Q: The target is a DUF6878 domain-containing protein from Acidiphilium.

Its sequence: MSDHSTTPTAEPASVATATALIADYTEAHTEFQKLQISILRKAKPILFGALKAAGITRVTVTFDGYGDSGQIESVEAYDAEKQPIDLPAEPMPYPFATMEERYEPCSETPSGQRCAGYEVQEIEKSSLIQDIIEEIFWEFIGEKHDGWENNDGGFGECGFDVESETIRLEMNERYTETNYYEHEM

The starting minibinder: QSRRRRYREYLERILLEAGPQMTAEELEALIEDMEADIAELEAEGYSDESYIRHMEALLRLAYRLLEAAQ

A: All structures and binding outcomes here are computed predictions, not laboratory measurements.

Q: The first candidate changes binder Pro20 to Asn and Asp48 to Pro. Pro20 rests against target Ala18 and Ile22, and Asp48 against target Trp138. Is it expected to hold on as well as the starting design, our template?

A: Yes, it is predicted to hold about as well, so the template stays. Asn20 trades Ile22 for a hydrogen bond to target Thr19, and Pro48 still touches Trp138. Target Glu135 loses its salt bridge with binder Arg53 but hydrogen-bonds to binder Ser50. These exchanges may cancel out.

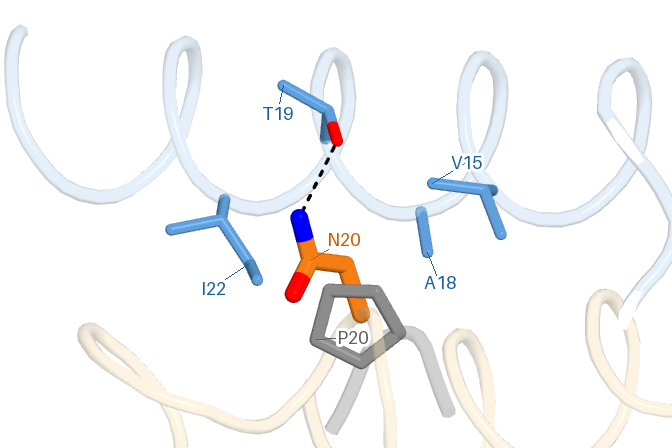
Pro20 to Asn near target Ala18, Thr19 and Ile22, with the old side chain gray, the new one orange and target residues blue. In every panel, a dashed line is a polar contact in that particular model; only those that persist from model to model count as bonds in the text.

Q: Next come Tyr46 to His and Leu65 to Phe. The binder's loop residue Tyr46 grazes target Trp138, while Leu65, in its third helix, sits against target Ala18 and Ile22. Would predicted binding be weaker or stronger?

A: Much weaker, most likely, with no reliable bound arrangement predicted. A rigid phenyl ring may be too bulky against the target helix, but either mutation could be responsible.

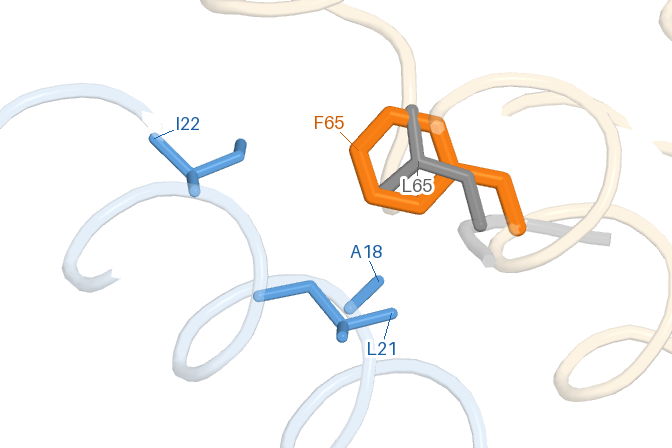
Leu65 to Phe beside target Ala18, Leu21 and Ile22.

Q: Binder Leu61, also in the third helix, packs against target Tyr25. Compare Leu61 to Arg with the template: which is expected to bind more tightly?

A: The template, by a wide predicted margin. The candidate has no dependable placement on the target. Arginine probably brings a charge into a greasy contact that suits leucine.

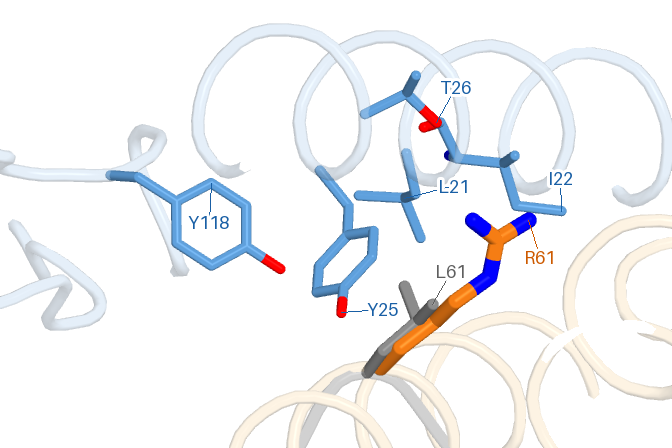
Leu61 to Arg, overlaid on the template's pose, near target Leu21, Ile22 and Tyr25.

Q: Another candidate combines Leu61 to Lys with Arg64 to Gln. Leu61 meets target Tyr25; Arg64 lies against target Leu21 and Cys115, salt-bridges to Glu101 and hydrogen-bonds to Tyr118. Would this be preferred over the template?

A: No, the template is predicted to bind far better, and the candidate's docking is uncertain. Lysine again puts charge at position 61, and glutamine cannot form a salt bridge. Their separate costs are unknown.

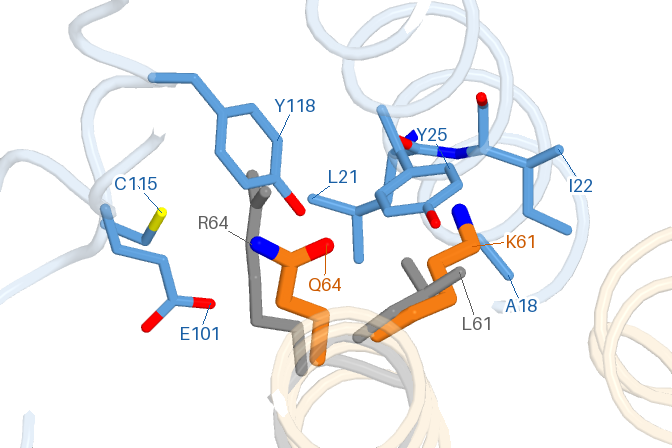
Arg64 to Gln and Leu61 to Lys, overlaid on the template's pose, near target Tyr25, Glu101, Cys115 and Tyr118.

Q: Is the interaction likely to be reinforced by binder Leu61 to Ile, at that same contact with target Tyr25?

A: No, it is predicted to be severely undermined, again without a trustworthy pose. Isoleucine is just as greasy but branches closer to the backbone, so shape seems to matter here too.

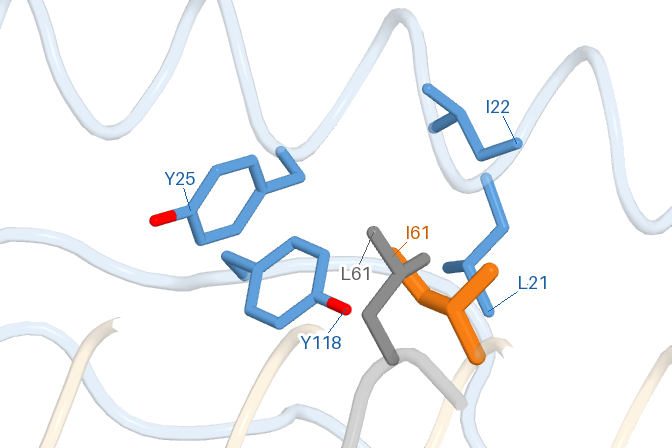
Leu61 to Ile among target Leu21, Ile22, Tyr25 and Tyr118.

Q: Binder Ala68, near the end of the third helix, touches target Thr17. With Ala68 to Val, is the binder expected to hold on as well as before?

A: Yes, and the prediction is that it holds better. Val68 keeps Thr17 and also reaches target Ser14, although binder Arg6 loses its salt bridge to target Asp68. The larger nonpolar side chain plausibly fills space that alanine leaves open. This candidate becomes the template.

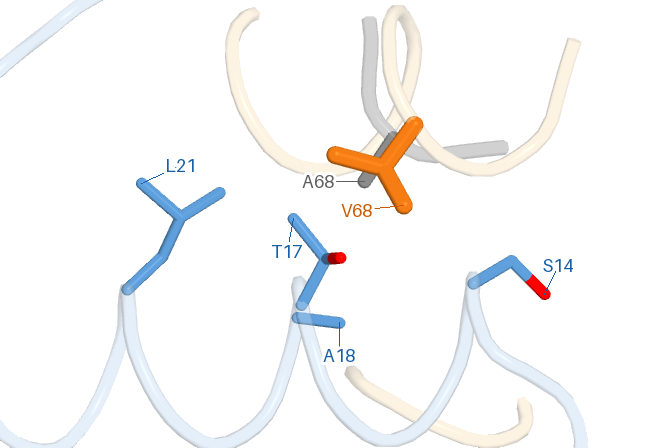
Ala68 to Val beside target Ser14, Thr17, Ala18 and Leu21.

Q: Now take Leu41 to Val with Asp48 to Glu. Leu41, in the binder's second helix, has no lasting target contact; Asp48 leans on target Trp138. Is the modelled binding weaker or stronger?

A: Far weaker, most likely. Neither new residue keeps steady contact with the target, and binder Ser47 loses its hydrogen bond to Trp138. Valine, less suited to helices, might disturb the binder's fold and the following loop, but this pair cannot establish that.

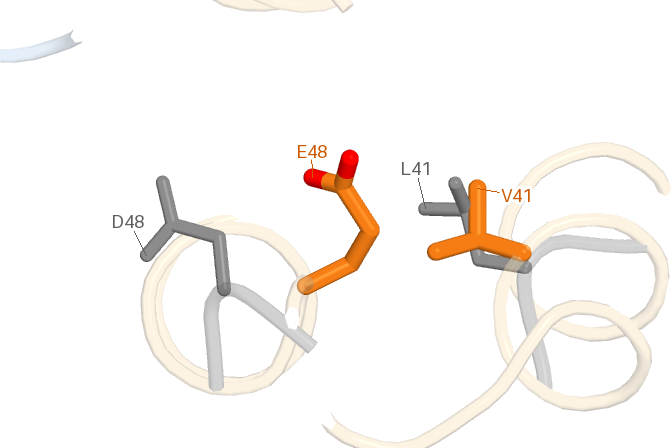
Asp48 to Glu and Leu41 to Val, with the old binder overlaid on the new pose and no target residue close enough to draw.

Q: Suppose Asp48 to Glu, beside target Trp138, comes with Gln21 to Tyr instead. Gln21, in the binder's first helix, just brushes target Val15. Which is expected to bind more tightly, candidate or template?

A: Neither; they look equivalent in the predictions. Tyr21 packs against Val15, and Glu48 retains Trp138. Glutamate is tolerated here, which shifts suspicion for the previous loss toward Leu41 to Val, or that particular combination.

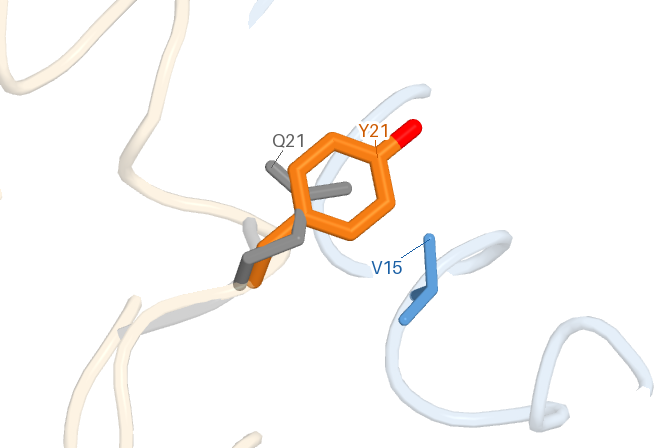
Gln21 to Tyr, from the paired mutations, beside target Val15.

Q: Would Gln21 to Tyr alone, where the binder skims target Val15, be preferred over the template?

A: No; neither is predicted to bind better. The ring again settles against Val15, but this contact may be too peripheral to matter. The result also suggests that Asp48 to Glu is roughly neutral. Neither mutation is kept.

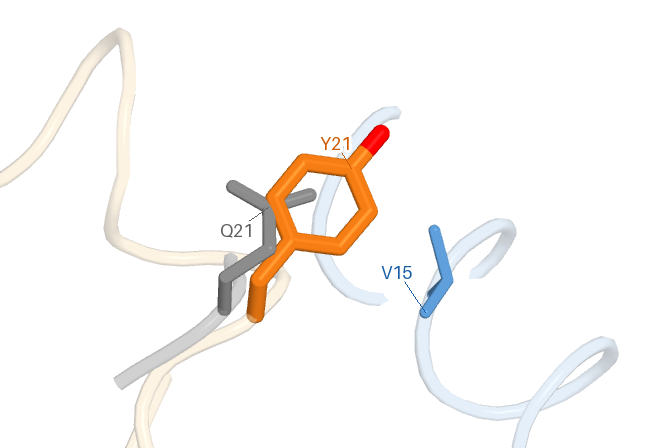
Gln21 to Tyr as a single mutation beside target Val15.

Q: Binder Glu9, in the first helix, has no stable target contact in this template, and Leu65 lies against target Ala18 and Ile22. Are Glu9 to Lys and Leu65 to Met likely to reinforce the interaction?

A: No, they are predicted to leave it as it is, and the template stays. Lys9 touches target Asp146, while Met65 keeps Ile22 but gives up Ala18. Nearby, binder Arg60 gains a salt bridge to target Glu101. Flexible, nonpolar methionine seems a passable substitute, though the mutations could offset each other.

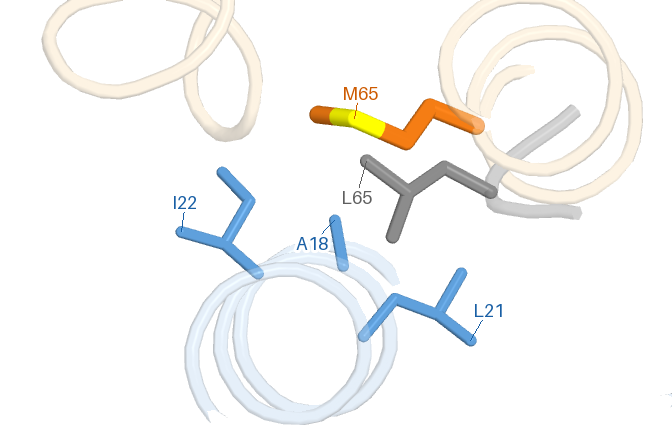
Leu65 to Met near target Ala18, Leu21 and Ile22.

Q: Consider Gln1 to Met with Arg5 to Glu. Gln1, at the binder's tip, makes no consistent contact; Arg5 forms a salt bridge with target Asp146. Is the candidate predicted to hold on as well?

A: Yes, about as well in the model, and it is not carried forward. The Met1 backbone hydrogen-bonds to target Asp146 and Asn150, while Glu5 puts like charges close together. Either the new bonds compensate, or that salt bridge contributes little.

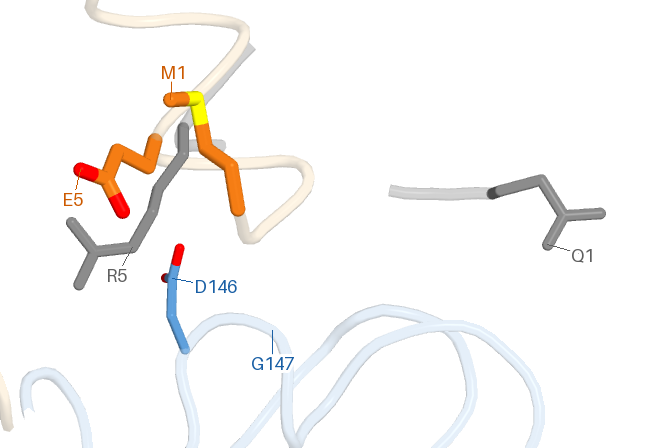
Gln1 to Met and Arg5 to Glu near target Asp146 and Gly147, with the old binder overlaid on the new pose.

Q: Binder Tyr46 lightly touches target Gly70 and Trp138. With Tyr46 to Arg, would predicted binding be weaker or stronger?

A: Weaker, the prediction suggests. Arg46 finds no steady partner, and neighboring Ser47 loses its hydrogen bond to Trp138. Tyrosine may help position this loop despite its slight contact, so its replacement by histidine could have contributed to the earlier loss too.

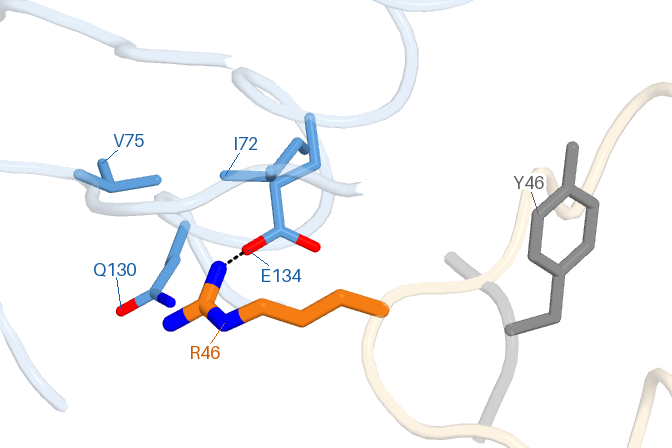
Tyr46 to Arg near target Ile72, Val75, Gln130 and Glu134, with the old binder overlaid on the new pose.

Q: Leu61 still packs against target Tyr25 in the Val68 template. Compare Leu61 to Ile on this background with the template: which is expected to bind more tightly?

A: The template, by far, according to the prediction. This time Ile61 does sit against Tyr25. Binder Arg60 gains a salt bridge to target Glu101, and binder Arg3 loses its packing on target Asp68. Those changes hardly explain so large a drop, but both backgrounds point to a preference for leucine's shape.

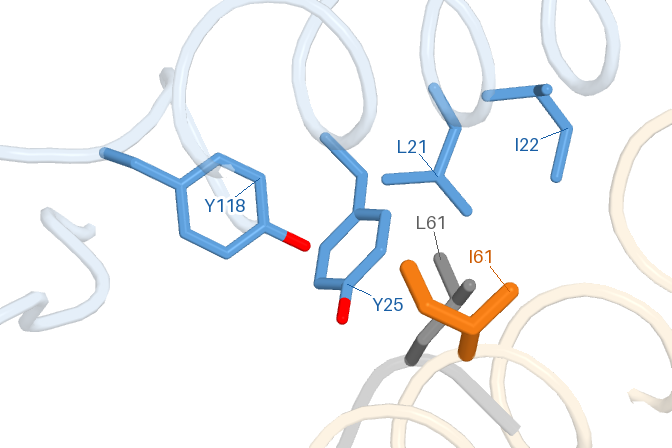
Leu61 to Ile on the Val68 template, among target Leu21, Ile22, Tyr25 and Tyr118.

Q: Gln1 to Met now comes with Glu49 to Arg, at the start of the binder's third helix. Neither original residue holds a steady target contact. Would this candidate be preferred?

A: Yes, it is predicted to bind better, and it becomes the template. The Met1 backbone hydrogen-bonds to target Asn150, Arg49 grazes target Asp131, Glu134 and Glu135, and binder Ser47 adds a backbone hydrogen bond to target Trp138. A positive charge plausibly suits that acidic patch better than glutamate, but neither mutation appears alone, so the credit cannot be assigned.

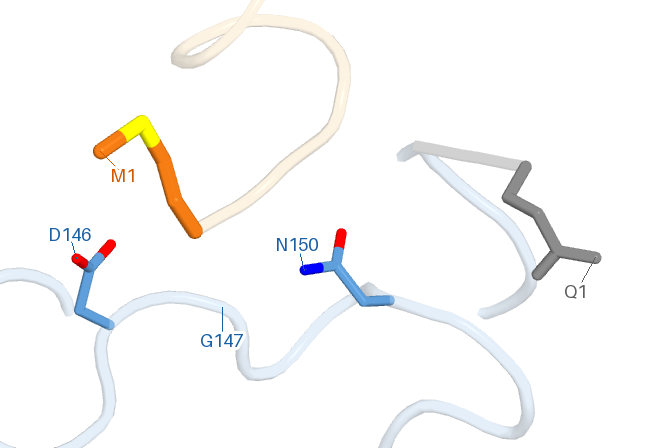
Gln1 to Met near target Asp146, Gly147 and Asn150, with the old binder overlaid on the new pose.

Q: Binder Arg4 just reaches target Asp68, and Ser47 hydrogen-bonds to target Trp138 through both backbone and side chain. Are Arg4 to Met and Ser47 to Tyr likely to reinforce the interaction?

A: No, they are expected to undermine it badly. Met4 still brushes Asp68, but Tyr47 loses the hydrogen bonds and only skims target Gly70 and Trp138. Binder Arg3 also loses its backbone hydrogen bond to target Asn150. A large ring probably cannot reproduce serine's close fit, though losing Arg4's charge may contribute.

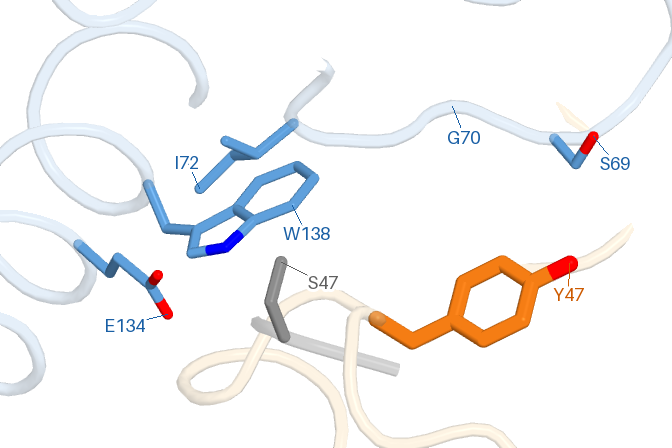
Ser47 to Tyr near target Ser69, Gly70, Ile72 and Trp138.

Q: Binder Ser2, just before the first helix, rests against target Glu149. Is the Ser2 to Asn candidate predicted to hold on as well?

A: Yes, it is expected to hold about equally, so the template stays. Asn2 keeps the contact and adds a hydrogen bond to Glu149, while binder Ser47 loses its backbone bond to target Trp138. The gain and loss may balance.

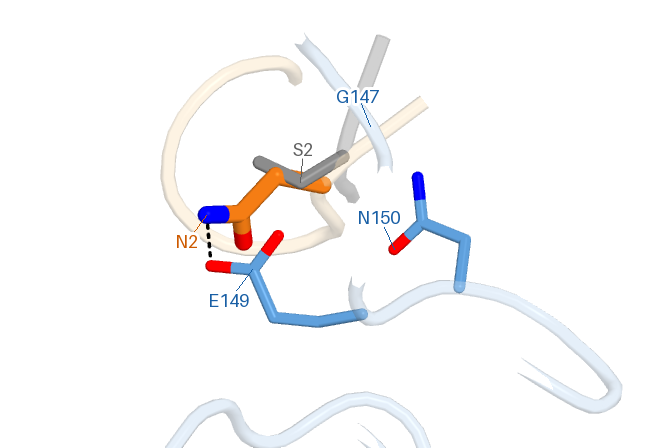
Ser2 to Asn beside target Gly147, Glu149 and Asn150.

Q: What about binder Leu65 to Tyr, where leucine meets target Ala18 and Ile22: is the computed binding weaker or stronger?

A: Much weaker, most likely. Tyr65 touches the same residues, but binder His54 loses its hydrogen bond and packing with target His29, while binder Arg60 gains a salt bridge to target Glu101. The ring may shift the third helix. That would fit the loss in the phenylalanine candidate and the tolerance of slimmer methionine.

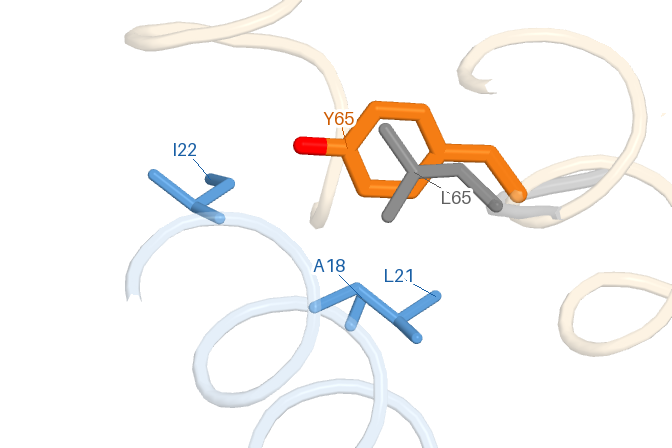
Leu65 to Tyr beside target Ala18, Leu21 and Ile22.

Q: Which design is best overall?

A: The template carrying Ala68 to Val, Gln1 to Met and Glu49 to Arg. It has a confidently modelled interface and is predicted to bind far better than the starting design.

Its sequence: MSRRRRYREYLERILLEAGPQMTAEELEALIEDMEADIAELEAEGYSDRSYIRHMEALLRLAYRLLEVAQ

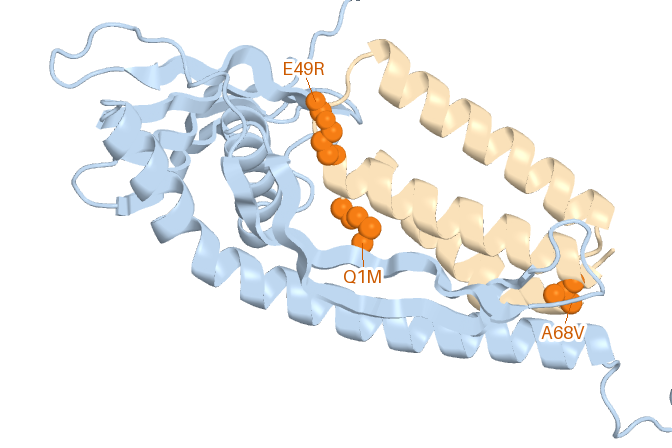
The final complex, with the target pale blue, the binder pale orange and side chains that differ from the start as orange spheres.

Q: What does this target want from a binder?

A: The predictions favor closely fitted nonpolar side chains along the target helix bearing Ala18, Ile22 and Tyr25. That means leucine at binder position 61, leucine or possibly methionine at 65, and valine over alanine at 68, against target Ser14 and Thr17. Binder Leu16 and Leu58 also line this surface, though neither is varied.

Around target Trp138, they favor Tyr46 and a small hydrogen-bonding Ser47, with more freedom at binder position 48. The best design also offers positive charges to acidic target residues: Arg64 to Glu101, Arg53 to Glu135, and Arg49 near Asp131, Glu134 and Glu135. Its Met1 backbone meets target Asn150. The individual worth of these contacts is unresolved.

The predictions argue against charge or isoleucine at binder position 61, aromatic rings at 65 and arginine at 46. Less certainly, since each comes with another mutation, they disfavor tyrosine at 47 and valine at 41.